Mutating a nanobody against a Paenibacillus NIPSNAP protein

The target, a NIPSNAP domain-containing protein from Paenibacillus: MCKVFVEYTIDQENRLTYLYYMQKIIKQTGLELFEGTDQPGLFIEIWSDVNYTDYESMKIERLNPIKGSVWESFEDMILGGLSKLHIWHFSNPHTE

The starting nanobody, numbered sequentially rather than by an antibody scheme: QVQLQESGGGLVQPGGSLRLSCAASGRTNINNYISWFRQAPGKEREFVATAGSTAGFEFYADSVQGRFTVSRDNAKNTVYLQMNSLKPEDTAVYYCAIRDEDEDDEPTVYWGQGTQVTVSS

In silico complex, binder last:
Amino acid sequence: MCKVFVEYTIDQENRLTYLYYMQKIIKQTGLELFEGTDQPGLFIEIWSDVNYTDYESMKIERLNPIKGSVWESFEDMILGGLSKLHIWHFSNPHTE
Amino acid sequence: QVQLQESGGGLVQPGGSLRLSCAASGRTNINNYISWFRQAPGKEREFVATAGSTAGFEFYADSVQGRFTVSRDNAKNTVYLQMNSLKPEDTAVYYCAIRDEDEDDEPTVYWGQGTQVTVSS
């Protein structure tokens, strides 16, 4: 079982626009979205069942979106731009 | 170094179906995201759909969700766009695009030449 975590801070003025935008993405993908309880505007996306190859492609697209893609709008919404978007791949620890 | 060739466009009646192909050649694997875009006359190019390397990793624009499906055949280095329930507003030149993963500093986007889809009542 694998998960991808994507973390960034959304500029306060973009919060409503961001949340409307993410609702569409959540509906299609089933990702889970959380906001920091003690850090308003800090969001974490959790993507389930993403293998490492797909994660590598996701990382490239999220950090360098093609013009016109759904991910391009994040540059303007993320506080500090896409250079402040962080993404990691996690898998279940091996028991043996 | 990457070449993309779209095919499968044509003239179809509203409610009809078409299947587009995007064949990749050159040094790339199609393990990266391959995305479909379209451009109608007088409009900017807009996103249609994307496919990852895993069959369950797909993403669609609102205007086509439920009607269009992406798929891939890694043995043929080909990505497909199945377009069902076509509407006149789907009329456009359809392009596929891929990002060159080997250029770390400033990745280049490679575009196909496009294939015309015309939905005419």

Every structure and outcome here is a model's prediction, plausible but untested by experiment.

What do N31F, Y33H and S53G do to the starting nanobody, the first template? Computed binding goes down. In the template, N31 touches target T53, Y33 lies against target S57, M58 and E61, and S53 hydrogen-bonds to target D54. The model cannot place the variant reliably, so the cause stays open.

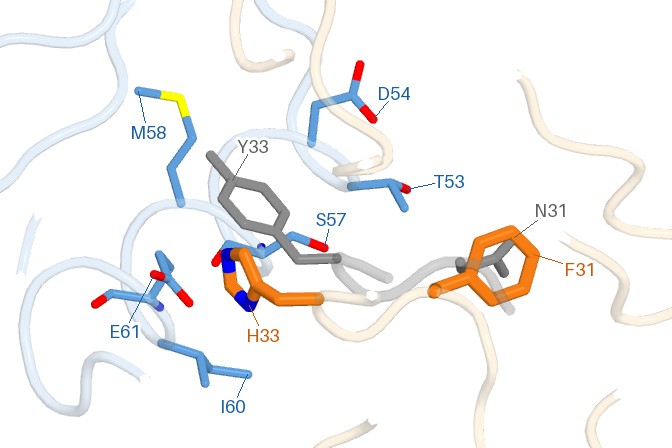
Y33H and N31F near target T53, S57, M58 and E61, with old side chains gray, new ones orange and target residues blue. Only one of the repeated predictions is pictured each time, with dashes for its possible hydrogen bonds; some don't hold up in repeat predictions, and the text doesn't count them.

How does the template respond to G52N, S53N and R99Y? Predicted binding is weaker. Both CDR2 positions sit by target D54, while R99 in CDR3 rests on target I60, N64 and I66 and hydrogen-bonds to the nearby backbone. Tyrosine cannot easily copy arginine's flexible reach, but without a trustworthy structure no single mutation can be blamed.

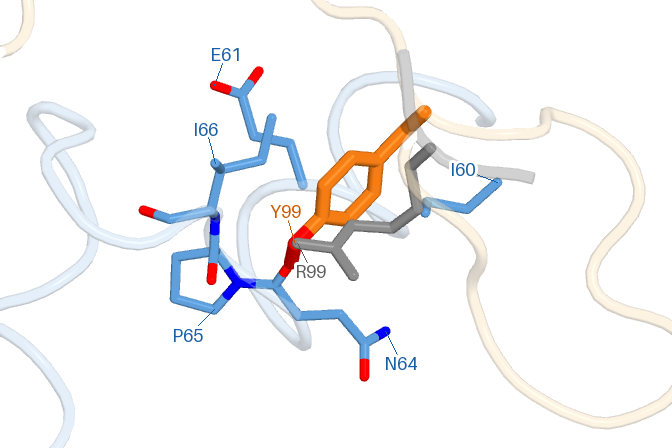
R99Y with target I60, N64, P65 and I66.

What comes of F57Y alone? Predicted binding is essentially unchanged, and the template stays. This CDR2 ring still lies against target W47 and M58, and tyrosine adds a hydrogen bond to target W71. The bond may only repay the cost of taking the hydroxyl out of water.

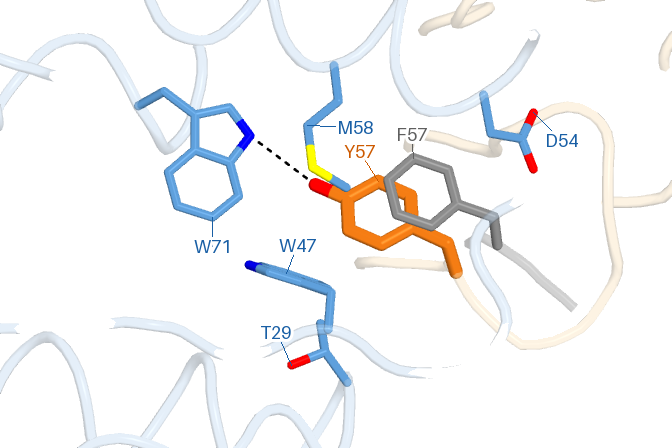
F57Y with target W47, M58 and W71.

How do N32E, T54I and F57V fare together? By the model, the variant is less likely to bind, and its position on the target is uncertain. Isoleucine cannot make the side-chain hydrogen bonds T54 offers target N51 and D54, and valine is much smaller than the ring that covers target W47 and M58. Either could matter, as could the new charge at 32, where asparagine only grazes target S57.

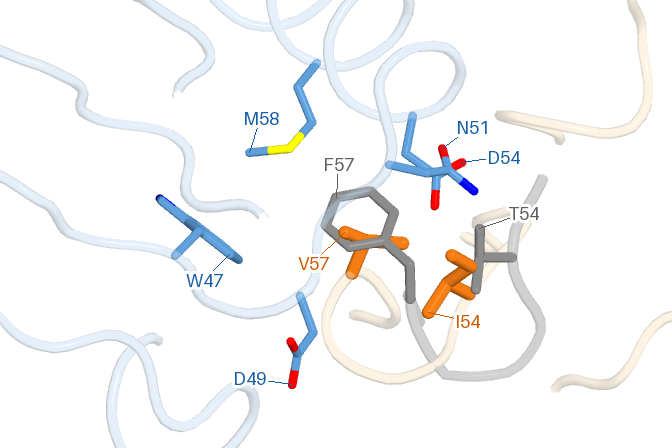
F57V and T54I with target W47, N51, D54 and M58.

What does G52M do? Computed binding goes up, and this variant becomes the template. Glycine in CDR2 hardly reaches target D54, whereas methionine settles against target W47 and W71. Its flexible, nonpolar side chain probably fills empty space beside these aromatic rings. Neighbors adjust too: binder F57 gains target T29, while binder S53 loses a hydrogen bond to target D54.

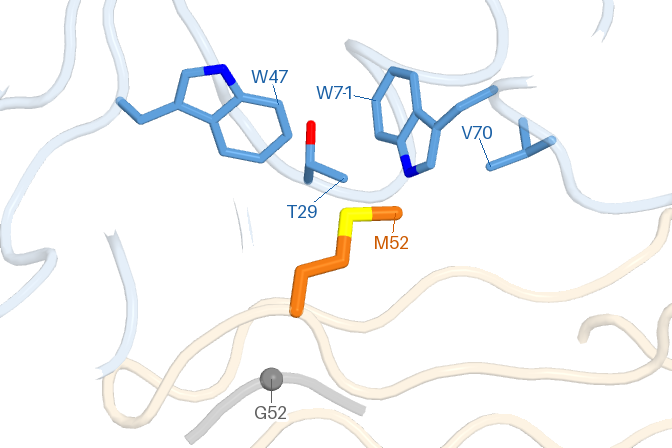
G52M with target W47 and W71, the old binder laid onto the new pose.

What happens with Y33R and E101D? The pair is predicted to destabilize the complex. Y33 in CDR1 rests on target S57 and E61, and E101 in CDR3 on target I60. Arginine might seem a natural partner for E61, but it gives up the ring, while aspartate shortens the reach toward I60. No dependable structure emerges to separate these effects.

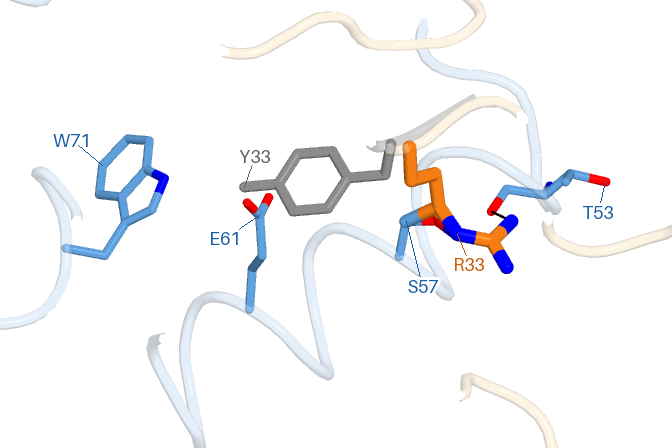
Y33R with target S57, E61 and W71.

What about F57Y combined with R99P? Predicted binding is stronger, and both mutations enter the template. Y57 keeps target T29 and W47, adds V50, and hydrogen-bonds to the backbone of strand residue S48. P99 gives up arginine's contacts with the target's N64 to I66 loop and sits against helical I60 and E61, perhaps also stiffening CDR3. F57Y was neutral before M52 arrived, but its surroundings have changed, so the credit cannot be divided.

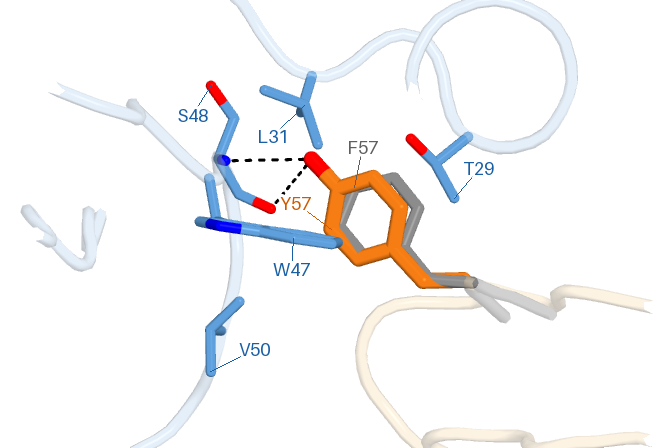
F57Y with target T29, W47, S48 and V50.

How do S53G and G56R affect this template? They are predicted to stabilize the complex, and both are kept. S53 has only marginal contact with target D54, whereas G53 hydrogen-bonds to it through the backbone, possibly because glycine lets CDR2 turn more freely. Position 56 goes from no lasting contact to brushing target S48, which explains little. S53G also appeared in the first variant, so a set that fares badly need not condemn each member.

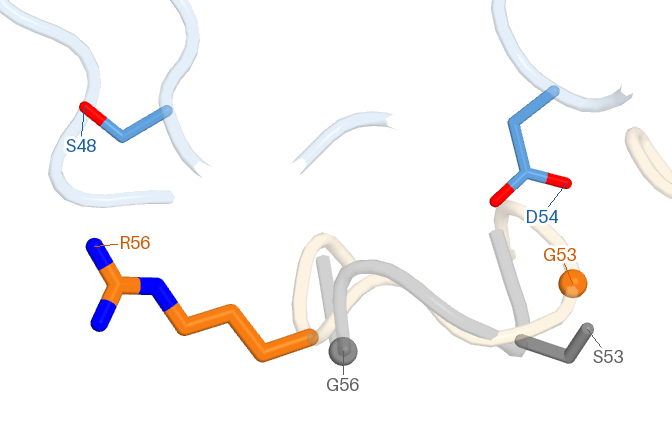
G56R and S53G with target S48 and D54.

What follows from I30S, M52W and A97V? Computed binding drops sharply. W52 retains methionine's contacts with target W47 and M58 and adds V50, V97 rests more fully on target I66, and S30 comes within light reach of target T53 and S57. Yet binder T54 loses its backbone hydrogen bond to target D54. Rigid, bulky tryptophan may push CDR2 out of place, though the contacts do not fully explain so large a fall.

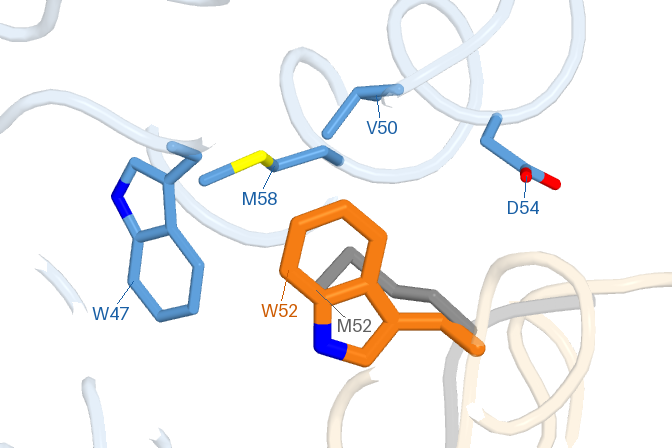
M52W with target W47, V50, D54 and M58.

How does the pair Y33A and F59L perform? This variant is less likely to bind, by the model. Y33 covers target S57, M58 and E61 and now hydrogen-bonds to W71, while alanine keeps only a backbone bond to S57. In CDR2, L59 trades phenylalanine's contacts with target I25 and V70 for T29 and W71. Both mutations remove a ring, which probably leaves nonpolar surface less well covered.

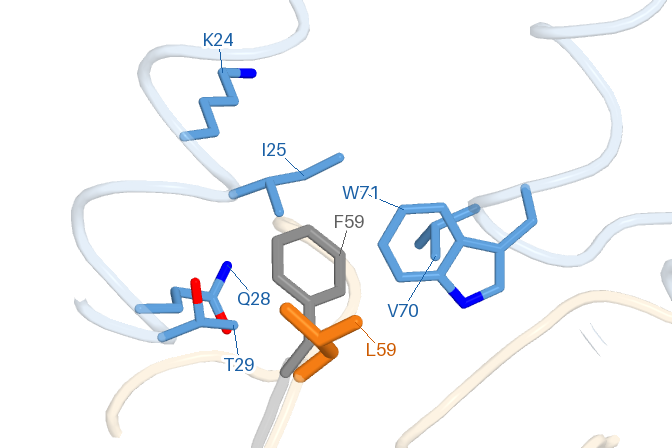
F59L with target I25, Q28, T29, V70 and W71.

What is the effect of T54Y? Predicted binding is much weaker. Threonine in CDR2 holds target D54 through both backbone and side chain, but tyrosine retains only the backbone bond. Binder M52 also loses target M58. Tyrosine's hydroxyl seems to sit too far out to replace threonine's, which suggests a need for a short polar side chain.

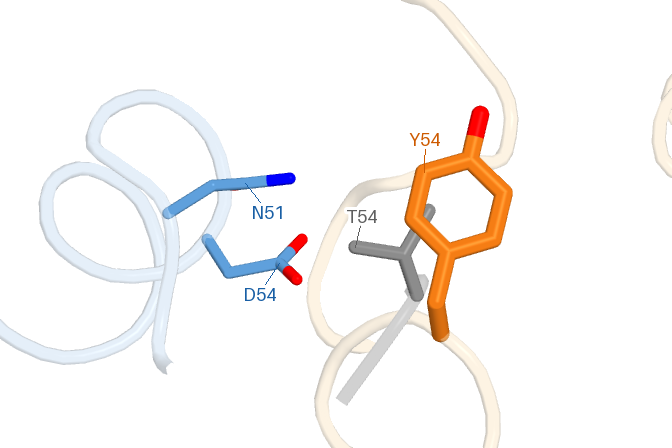
T54Y with target N51 and D54.

What does Y33A do by itself? It is predicted to destabilize the complex severely. Alanine only skims target S57 and E61, losing M58 and the hydrogen bond to W71, and binder M52 slips off target W47. The ring thus appears both to cover the helix and to support its neighbor. The loss was milder with F59L present, so leucine may partly compensate, although the contacts do not show clearly how.

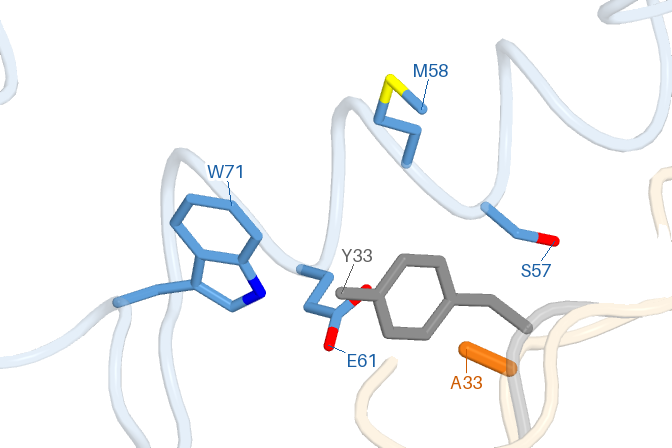
Y33A with target S57, M58, E61 and W71.

What happens when CDR1 takes N29I, N31D and N32K? Computed binding goes down. Position 29 stays off the target, while D31 and K32 both rest on target T53, replacing the asparagines' faint contacts with that helix. Lysine forms no salt bridge with nearby target D54. Unpaired charges at the interface may be costly, but the contacts give no clear cause.

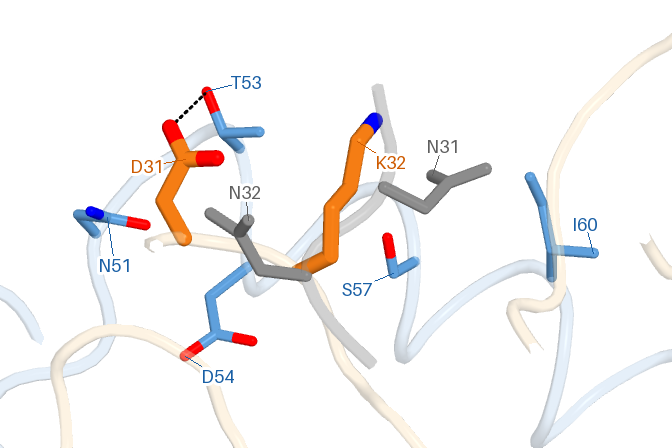
N32K and N31D with target T53, D54 and S57.

Where do N31G, D100A and T108N lead? The model finds this variant more likely to bind, and it becomes the template. The mutated residues make only light contact, G31 with target T53 and D54, and A100 and N108 with target I60. The larger changes are nearby: binder N29 hydrogen-bonds to target T53, and the backbones of binder N32 and Y33 bond to target D54. Meanwhile, Y33 loses its bond to target W71, and binder T54 its backbone bond to D54. Glycine may let CDR1 settle against the helix, and alanine removes a charge near a nonpolar residue, but neither is tested alone.

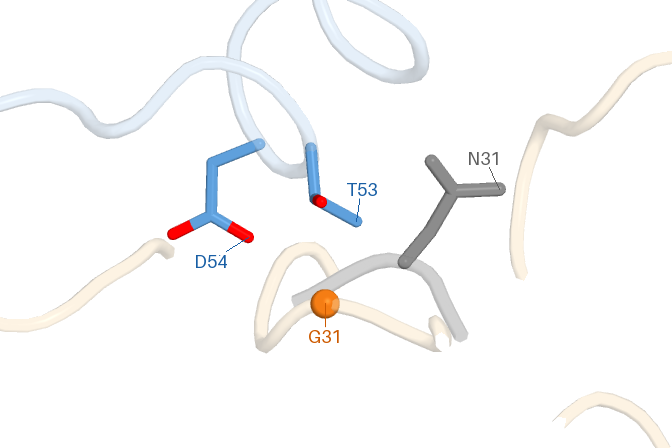
N31G with target T53 and D54, the old binder laid onto the new pose.

What does N32E do on its own? Predicted binding weakens. Glutamate keeps the backbone hydrogen bond to target D54 but puts a negative charge beside it, so repulsion is the likely cause. Binder N29 also loses its bond to target T53, and framework E44 loses a salt bridge with target K67.

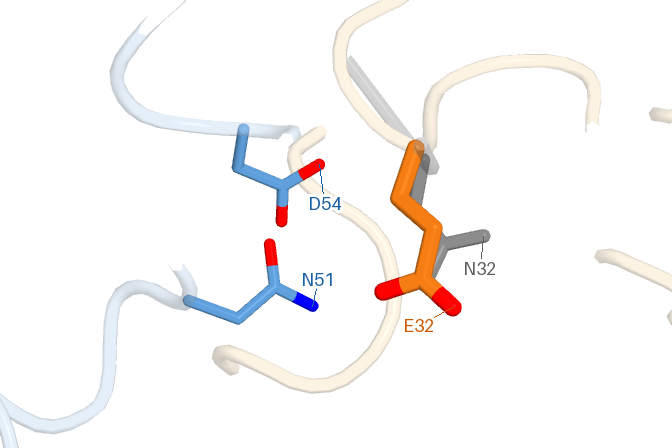
N32E with target N51 and D54.

What is the result of Y33F, Y57F and P99T? Computed binding falls steeply. F57 keeps target T29 and W47 but loses V50 and the bond to the S48 backbone. F33 loses target E61 and its backbone bond to D54. T99 hydrogen-bonds to target E61 but gives up proline's contacts with S57. The nanobody also shifts on the target, so the loss may reflect a disturbed fit overall rather than any one missing hydroxyl.

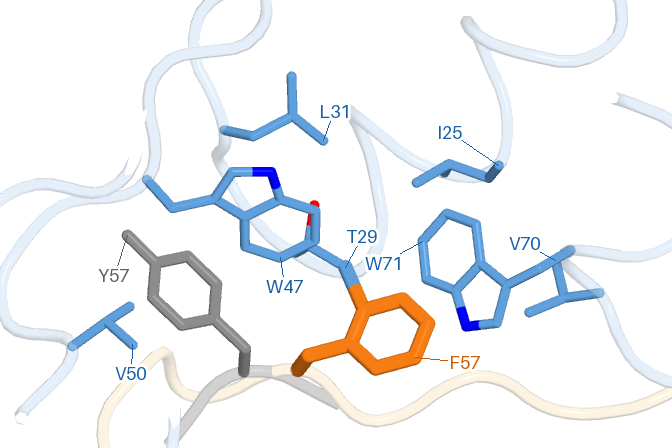
Y57F with target T29, W47 and V50.

The best design is therefore the last template, carrying N31G, G52M, S53G, G56R, F57Y, R99P, D100A and T108N. Its predicted binding is far stronger than the starting nanobody's, with moderate confidence in the modelled interface.

Its sequence: QVQLQESGGGLVQPGGSLRLSCAASGRTNIGNYISWFRQAPGKEREFVATAMGTARYEFYADSVQGRFTVSRDNAKNTVYLQMNSLKPEDTAVYYCAIPAEDEDDEPNVYWGQGTQVTVSS

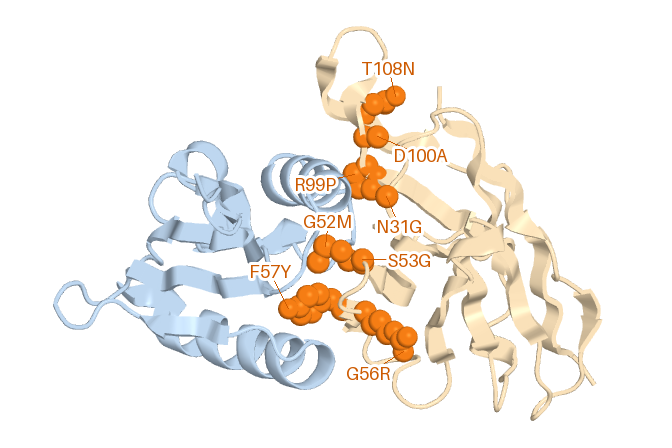
The final complex, with the target pale blue, the binder pale orange and side chains that differ from the start as orange spheres.

For this target, the predictions favor a flexible nonpolar side chain at binder position 52, against target W47, V50 and M58, and a large ring at 33, over target S57, M58 and E61. Single mutations support both, along with a short hydrogen-bonding residue at 54 and no negative charge at 32, each near target D54.

Evidence from combined mutations favors glycines at binder 31 and 53, where the loops offer backbone bonds to target D54, tyrosine at 57 reaching the target's S48 backbone, and proline at 99 against target I60 and E61. The best design also keeps F59 on target I25 and V70, uses F37, F47, V109 and W111 to cover the target's I66 to V70 loop, and pairs D62 and E44 with target K24 and K67.

The predictions argue against shrinking binder residue 33, putting a large ring at 54 or probably at 52, and placing acidic side chains beside target D54. Added contacts alone are a poor guide, since several variants gain them while computed binding goes down.